A lysine beside the C-terminus marks the binding site on this target, a 4Fe-4S ferredoxin iron-sulfur binding domain protein. It offers a charged tip, a hydrocarbon stem and a backbone available for hydrogen bonding. The binder is an antibody Fv, numbered sequentially along each chain.

Target: MSHVVIDKDKCKACYLCISECPKKLLKISSETNSLGNHTVVFEDPDNECLGCAMCALRCPDLAITEVYKG

Starting design: VH: EVQLVESGGGVVQPGGSLRLSCAASGFTFDDYGMHWVRQAPGKGLEWVSVISFTSYYIYYADSVKGRFSISRDDSKNSLYLQMNSLRTEDTALYYCAKELDPDPDGRVNLSLAMDVWGQGTTVTVSS VL: QSVLTQPPSASGTPGQRVTISCSGSSSNIGRYGVNWYQQLPGTAPKLLIYSNNKRPSGVPDRFSGSKSGTSASLAISGLQSEDEADYYCAALDSSLNTVFGGGTKLTVL

The two are predicted to dock like this:
Amino acid sequence: MSHVVIDKDKCKACYLCISECPKKLLKISSETNSLGNHTVVFEDPDNECLGCAMCALRCPDLAITEVYKG
Amino acid sequence: EVQLVESGGGVVQPGGSLRLSCAASGFTFDDYGMHWVRQAPGKGLEWVSVISFTSYYIYYADSVKGRFSISRDDSKNSLYLQMNSLRTEDTALYYCAKELDPDPDGRVNLSLAMDVWGQGTTVTVSS
Amino acid sequence: QSVLTQPPSASGTPGQRVTISCSGSSSNIGRYGVNWYQQLPGTAPKLLIYSNNKRPSGVPDRFSGSKSGTSASLAISGLQSEDEADYYCAALDSSLNTVFGGGTKLTVL
């Protein structure tokens, strides 16, 4: 199944990836990372991810480290 | 088995238009991003444009932005490049190319390499 | 004037190891890595190396790639006469455009 892997400790909470996802699968987490930022999480209960990788390519901090297309 | 065949090249005057086509076979066309890359005679490779597999993401080289339009018709397994306001510096062999498959474990390669290329179609813009 | 800088030529004799460099920046190679393409005379380019150091199926292991910071290198060991070709590095830039190096003509002496 298509999904992404996020390194939460690289996320600086710019949230550009949220707007880039056409399926709106990236959400703001209540958790904070080691820098105090509310990180992005991937939530896809209905398996809607396209594996398009745009969220990873657009992240200025390279926090979305892997994309799987399945 | 995987093949890309470009067509639609020709000789045009500056300011003219051409539409290039790329017919794809041997793979599931609507799963892959597609690119146009050109090569002027005796020169190196120059990337022109990409369209993502969903058509949601389209990018152009600065040298062609506003003049060229990439599109795809997944029902016909075809990629297109509409070229308007052609200039002599657009003279080149135009290739279409397919983005690389994911690795066997499904991992997408974020470098967006192009693994299959056509043989190209020649565009000559001369007055 | 290429965004990615390659030497315009390289040479070696059969059996030798040759390297071809590619110099970029933090906004392209440093961020997205590098791909390498081989173009034999009169033919379309062929993918040799992707994601810095990975070989597609069918590419011999005597072709290898590496990346260090904003620079990349293609190495060809056991050089053969059929390796005489133009070699291009390529990378995404921050606008998600692909940029190519100017190409290196490899001569096998």
């Amino acid at each position: 199944m298509s999904h992404v892997v996020i390194d939460k400790d690289k996320c600086k909470a710019c949230y550009l990836c949220i707007s880039e996802c056409p399926k709106k699968l990236l959400k703001i987490s209540s958790e904070t990372n080691s820098l105090g930022n509310h990180t992005v999480v991937f939530e896809d209960p209905d398996n809607e991810c396209l594996g398009c990788a745009m969220c990873a390519l657009r992240c200025p901090d390279l926090a979305i480290t892997e994309v799987y297309k399945g | 088995e995987v093949q890309l065949v470009e067509s639609g090249g020709g000789v045009v005057q500056p300011g003219g238009s051409l539409r290039l086509s790329c017919a794809a076979s041997g793979f599931t066309f609507d799963d892959y991003g597609m690119h146009w890359v050109r090569q002027a005679p005796g020169k190196g490779l120059e990337w022109v444009s990409v369209i993502s597999f969903t058509s949601y993401y389209i990018y152009y080289a600065d040298s062609v932005k506003g003049r060229f339009s990439i599109s795809r018709d997944d029902s016909k397994n075809s990629l297109y490049l509409q070229m308007n306001s052609l200039r002599t510096e657009d003279t080149a062999l135009y290739y279409c190319a397919k983005e690389l498959d994911p690795d066997p474990d499904g991992r997408v390669n974020l470098s967006l390499a192009m693994d299959v290329w056509g043989q190209g179609t020649t565009v000559t813009v001369s007055s | 004037q290429s965004v990615l800088t390659q030497p315009p030529s390289a040479s070696g004799t059969p059996g030798q190891r040759v390297t071809i460099s590619c110099s970029g920046s933090s906004s392209n190679i440093g961020r997205y890595g590098v791909n390498w393409y081989q173009q034999l005379p009169g033919t379309a380019p062929k993918l040799l190396i992707y994601s810095n150091n990975k070989r597609p199926s069918g590419v011999p292991d005597r072709f290898s790639g590496s990346k260090s910071g904003t620079s990349a290198s293609l190495a060809i060991s056991g050089l053969q006469s059929e390796d005489e070709a133009d070699y291009y590095c390529a990378a995404l830039d921050s606008s998600l455009n692909t940029v190519f190096g100017g190409g290196t003509k490899l001569t096998v002496l």

All structures and outcomes here are computed predictions, untested by experiment.

The first variant carries heavy-chain P102F and V108Y. Its predicted hold on the target is far looser. In the starting CDR-H3, Pro102 rests on target Lys69, while Val108 packs against target Val67 and pairs with its backbone. The two aromatic rings may crowd this region, but the variant has no reliable pose to show how.

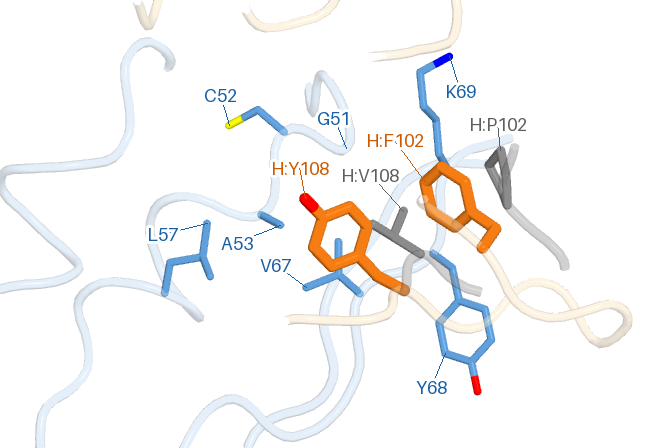
Heavy-chain V108Y and P102F near target Val67 and Lys69, with old side chains gray, new ones orange and target residues blue. Here and below, any dashes link polar atoms that lie close in one sampled model; the text goes by what most predictions agree on, which may be fewer bonds.

If heavy-chain G106Q and R107V are engineered into the starting design, the target is expected to find it a far looser partner. Gln106 keeps the backbone bond to target Lys69 and adds packing, but Val107 retains only Tyr68 of the arginine's target partners, losing Glu66. Light-chain Tyr32 also loses its hydrogen bond. A long, positive side chain plausibly suits the acidic Glu66 better.

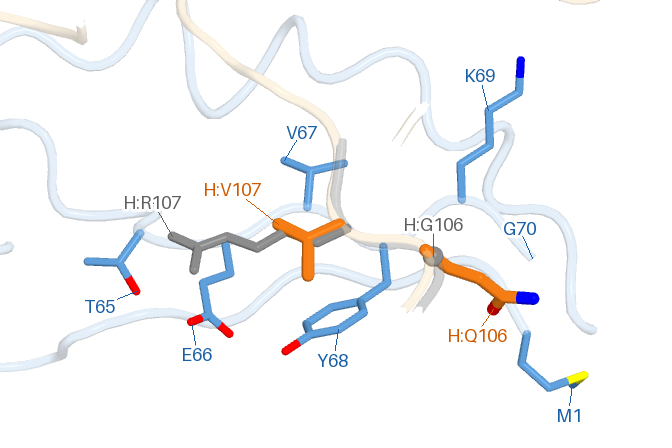
Heavy-chain R107V and G106Q beside target Glu66, Tyr68 and Lys69.

Upon heavy-chain F53W, R107T and L112R, the modelled complex forms less readily. In CDR-H2, Trp53 keeps target Leu50 and Cys52 but gives up Gly51 and Lys69. Thr107 loses target Glu66 and only grazes Val67 and Tyr68. Closer packing of Arg112 on target Leu57 apparently does not compensate.

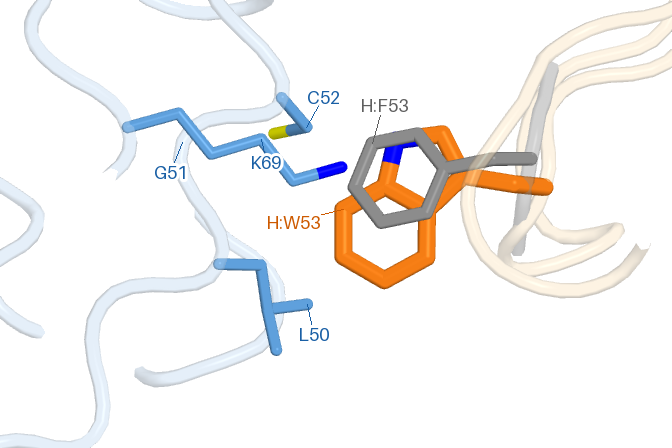
Heavy-chain F53W with target Leu50, Gly51, Cys52 and Lys69.

Heavy-chain T54S, P102F and V108I, applied to the starting design, yield a looser predicted binder. Ser54 loses a faint contact with target Leu50, and Phe102 stays on target Lys69. Ile108 extends its packing to target Gly51 and Lys69, and heavy-chain Asp31 trades its backbone bond with that lysine for a salt bridge. These mostly richer contacts do not explain the decline.

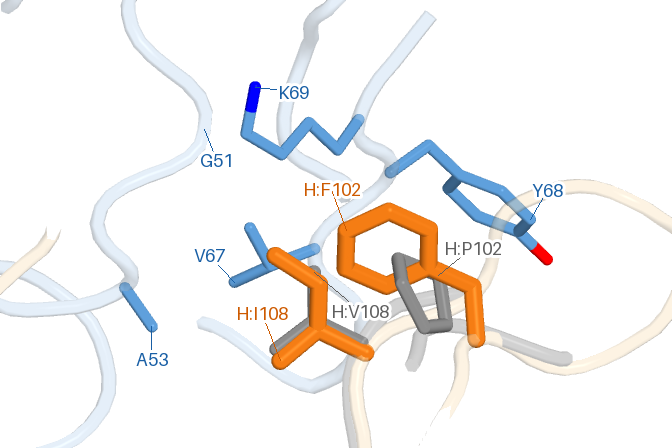
Heavy-chain V108I and P102F near target Gly51, Val67 and Lys69.

The next mutations are heavy-chain P102F and S111T. The computed hold is looser. Phenylalanine lies against target Lys69 as proline does, and neither residue at position 111 steadily touches the target. The contacts offer no cause, though every variant with Phe102 so far fares worse.

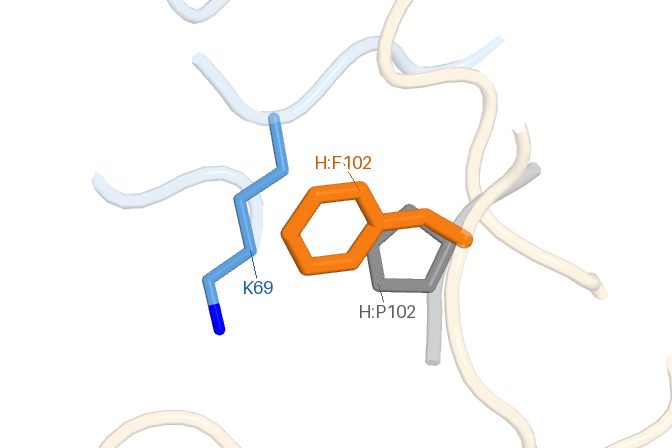
Heavy-chain P102F beside target Lys69.

If heavy-chain V108A and light-chain R31Q are introduced, the antibody is predicted to be a looser partner. Ala108 preserves the backbone bond and packing with target Val67. In CDR-L1, Arg31 hydrogen-bonds to the backbone of target Cys59 and Pro60, whereas Gln31 merely brushes Pro60 and Leu62. The shorter, neutral side chain probably serves those carbonyls poorly, although the alanine may share the cost.

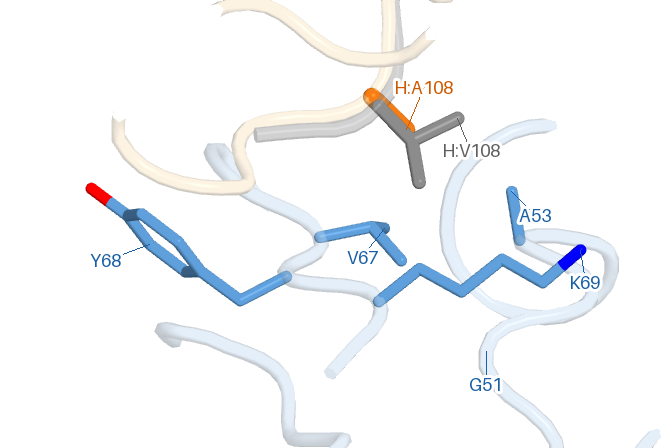
Heavy-chain V108A near target Gly51, Ala53 and Val67.

Upon heavy-chain D31F, G106R and L110D, the complex is expected to form far less readily. Asp31 and Gly106 originally make backbone bonds with target Lys69, and Leu110 nestles against target Ala56, Leu57 and Val67. Placing a carboxylate on that nonpolar patch is a likely penalty, but no dependable pose emerges.

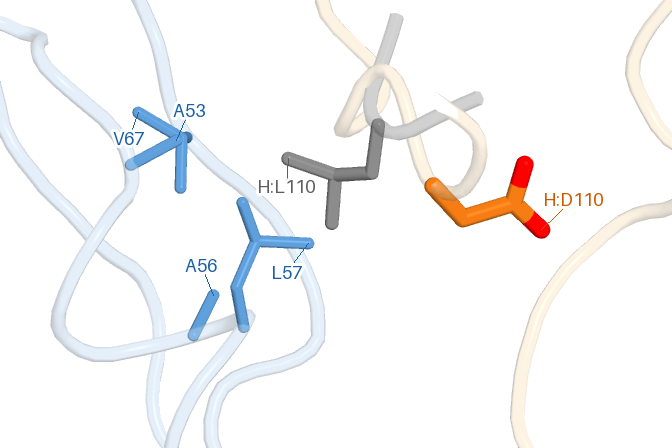
Heavy-chain L110D among target Ala56, Leu57 and Val67.

Heavy-chain P102V with light-chain S94T yields a tighter predicted binder, which becomes the current lead. Val102 maintains the packing on target Lys69, and Thr94 in CDR-L3 lightly touches target Arg58, where serine has no steady contact. Heavy-chain Tyr57 gains target Cys52, while heavy-chain Leu110 leaves target Val67. A compact valine may fit the lysine's stem better than phenylalanine, but neither mutation is tested alone.

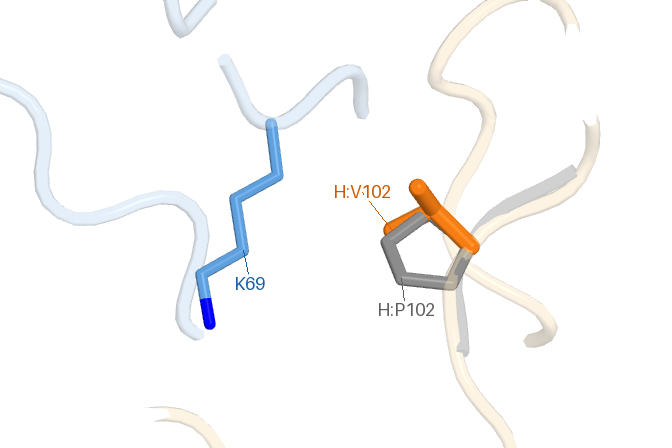
Heavy-chain P102V beside target Lys69.

The current lead now receives heavy-chain D103A and light-chain Y32R. The modelled hold is tighter, and both mutations are carried forward. Position 103 makes no steady contact either way. Tyr32 packs on target Leu57 and bonds to its backbone, whereas Arg32 bonds to the backbone of target Ala56. A charged donor may suit this run of carbonyls, although removing the aspartate could also help.

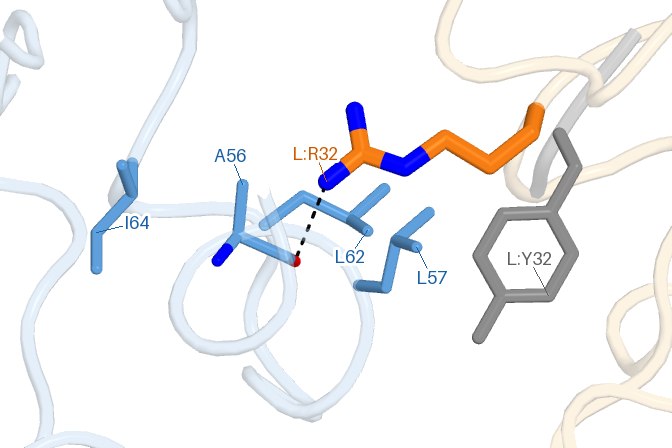
Light-chain Y32R near target Ala56, Leu57 and Leu62.

If heavy-chain V108M and light-chain R32Y are built into the current lead, the predicted result is a far looser partner. Met108 keeps its bond to target Val67 and spreads onto Gly51 and Lys69. Tyr32 returns to the backbone of target Leu57, and heavy-chain Leu110 shifts from that leucine to target Val67. As with isoleucine, broader contact at position 108 need not mean a better fit.

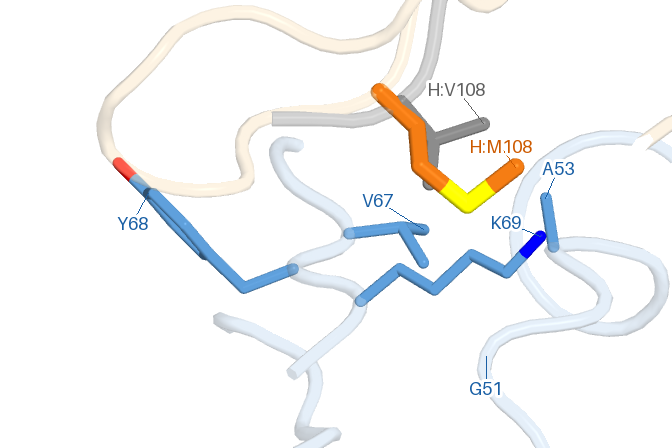
Heavy-chain V108M near target Gly51, Val67 and Lys69.

Upon heavy-chain V102E and V108G, the computed complex forms far less readily. Glu102 loses target Lys69 despite its complementary charge, and Gly108 loses target Val67. The backbone bond from heavy-chain Gly106 to the lysine also disappears. Glycine may leave the loop too flexible to pair with the target's strand.

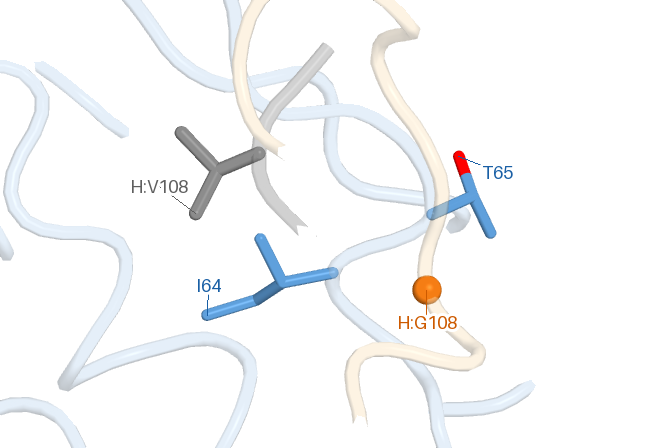
Heavy-chain V108G near target Ile64 and Thr65, with the old binder laid onto the new pose.

Heavy-chain F53L, T54S and Y57N, applied together, yield a tighter predicted binder, which becomes the current lead. Leu53 keeps target Leu50 and Cys52 while releasing Gly51 and Lys69, and Ser54 eases off that leucine. Asn57 retains the tyrosine's contacts with target Met54 and the Glu20 backbone, and adds a hydrogen bond to the glutamate's side chain. Nearby, heavy-chain Ser52 gains target Met54, and heavy-chain Tyr56 bonds to the backbone of target Ser19. Smaller side chains may let CDR-H2 settle closer.

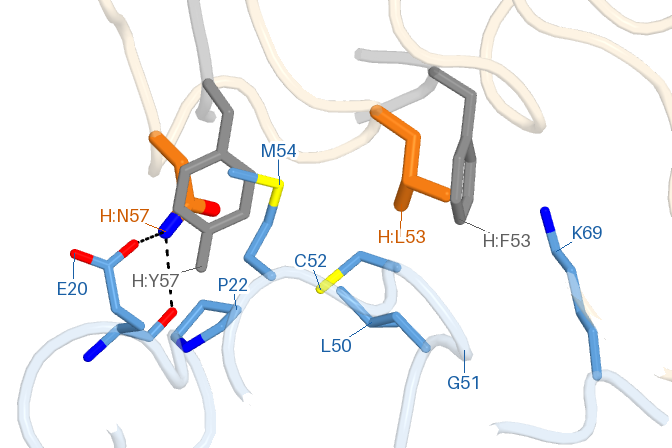
Heavy-chain F53L and Y57N with target Glu20, Leu50, Cys52 and Met54.

The next mutations are heavy-chain A103L and light-chain R32Y. The expected hold is looser. Position 103 still has no steady partner. Tyr32 again exchanges the backbone of target Ala56 for that of Leu57, and light-chain Arg31 loses its bond to target Cys59. This supports, without proving, a preference for arginine at position 32.

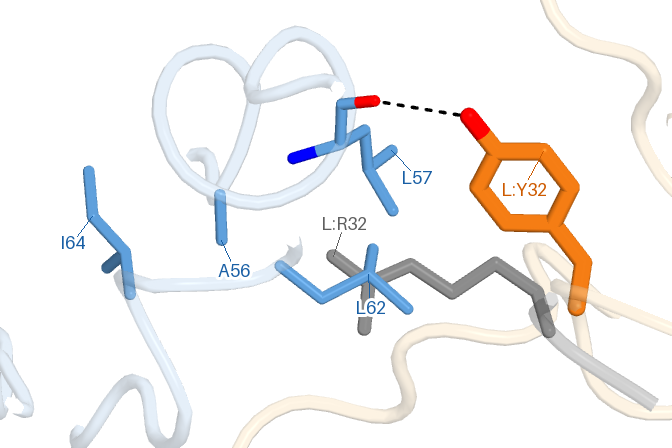
Light-chain R32Y near target Ala56, Leu57 and Leu62.

If heavy-chain Y56I and R107V enter the current lead, the target is predicted to find it a looser partner. Tyr56 spans target Ser19 through Pro22, but Ile56 keeps only the proline. Val107 still touches target Tyr68, yet cannot reproduce arginine's hydrogen bond to it or the salt bridge with target Glu66. Nonpolar bulk seems a poor substitute for these polar groups.

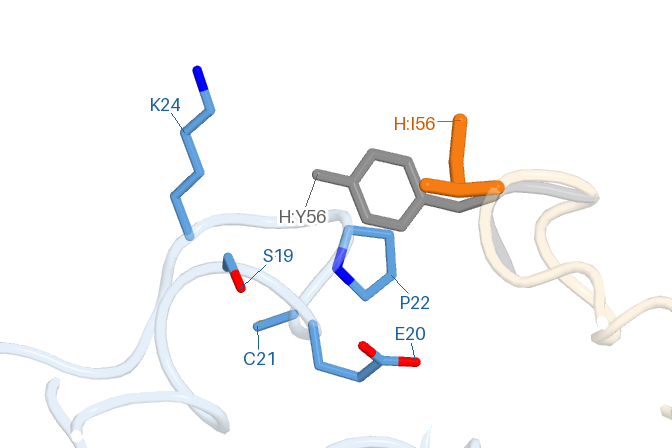
Heavy-chain Y56I beside target Ser19, Glu20, Cys21 and Pro22.

Upon heavy-chain Y59M and V108F with light-chain R32S, the modelled complex forms far less readily. In the current lead, these positions hydrogen-bond to target Glu20, Val67 and Ala56, respectively. The variant cannot be placed with confidence, so crowding at position 108 and the loss of side-chain donors remain conjectures.

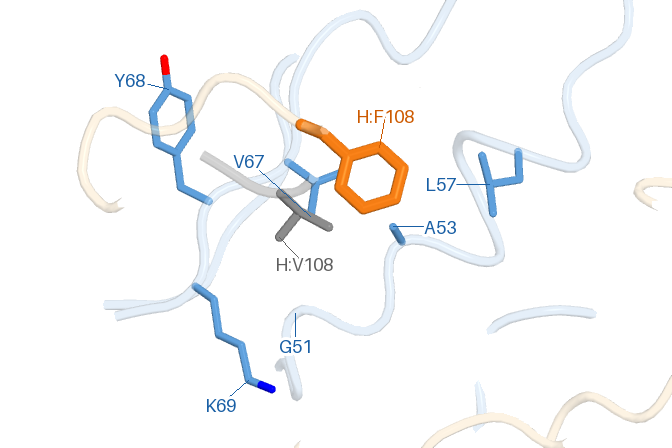
Heavy-chain V108F near target Ala53, Leu57 and Val67, with the variant laid onto the earlier design's pose.

Heavy-chain S52G and L110F with light-chain L96F yield a far looser predicted binder. Gly52 loses target Met54. Phe110 spreads beyond target Leu57 to Ala53, Ala56 and Thr65 through Val67, and Phe96 adds target Glu20. Meanwhile, heavy-chain Tyr56 loses target Ser19, Glu20 and Cys21, suggesting that the added packing comes at the expense of CDR-H2's fit.

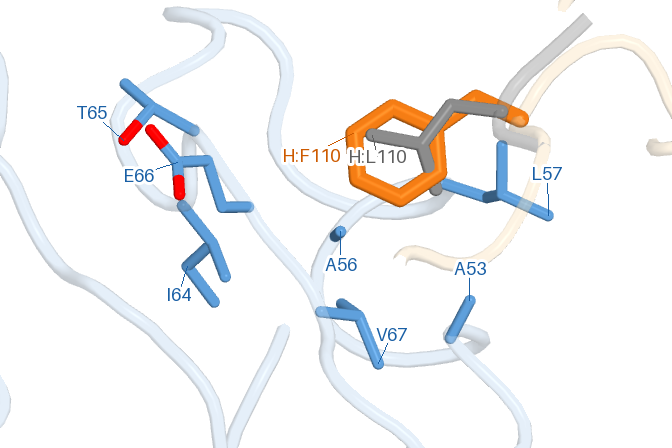
Heavy-chain L110F among target Ala53, Ala56, Leu57 and Val67.

The best design combines heavy-chain F53L, T54S, Y57N, P102V and D103A with light-chain Y32R and S94T. It has a confidently modelled interface and is predicted to bind far better than the start.

Final design: VH: EVQLVESGGGVVQPGGSLRLSCAASGFTFDDYGMHWVRQAPGKGLEWVSVISLSSYNIYYADSVKGRFSISRDDSKNSLYLQMNSLRTEDTALYYCAKELDVAPDGRVNLSLAMDVWGQGTTVTVSS VL: QSVLTQPPSASGTPGQRVTISCSGSSSNIGRRGVNWYQQLPGTAPKLLIYSNNKRPSGVPDRFSGSKSGTSASLAISGLQSEDEADYYCAALDTSLNTVFGGGTKLTVL

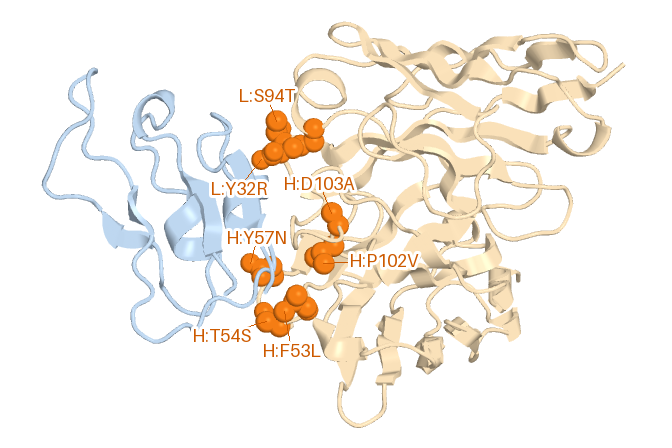
The whole final complex, with the target pale blue, the binder pale orange and side chains that differ from the start as orange spheres.

The predictions favor a CDR-H3 that pairs with the backbone of target Val67 and Lys69, using heavy-chain Gly106 and Val108, with compact Val102 on the lysine and Arg107 facing target Glu66. Around target Leu57 they favor leucines, including heavy-chain Leu110 and light-chain Leu96. Light-chain Arg31 and Arg32 supply donors for the backbone of target Ala56, Cys59 and Pro60. In CDR-H2, the preferred combination is modest side chains at positions 53 and 54, with Tyr56, Asn57 and Tyr59 bonding around target Ser19 and Glu20.

Because the mutations come in groups, individual preferences are inferences. Still, the predictions argue against resizing heavy-chain Val108, shortening the interface arginines, placing phenylalanine at heavy-chain 102, or putting an acid or a ring at heavy-chain 110, even when the change adds contacts.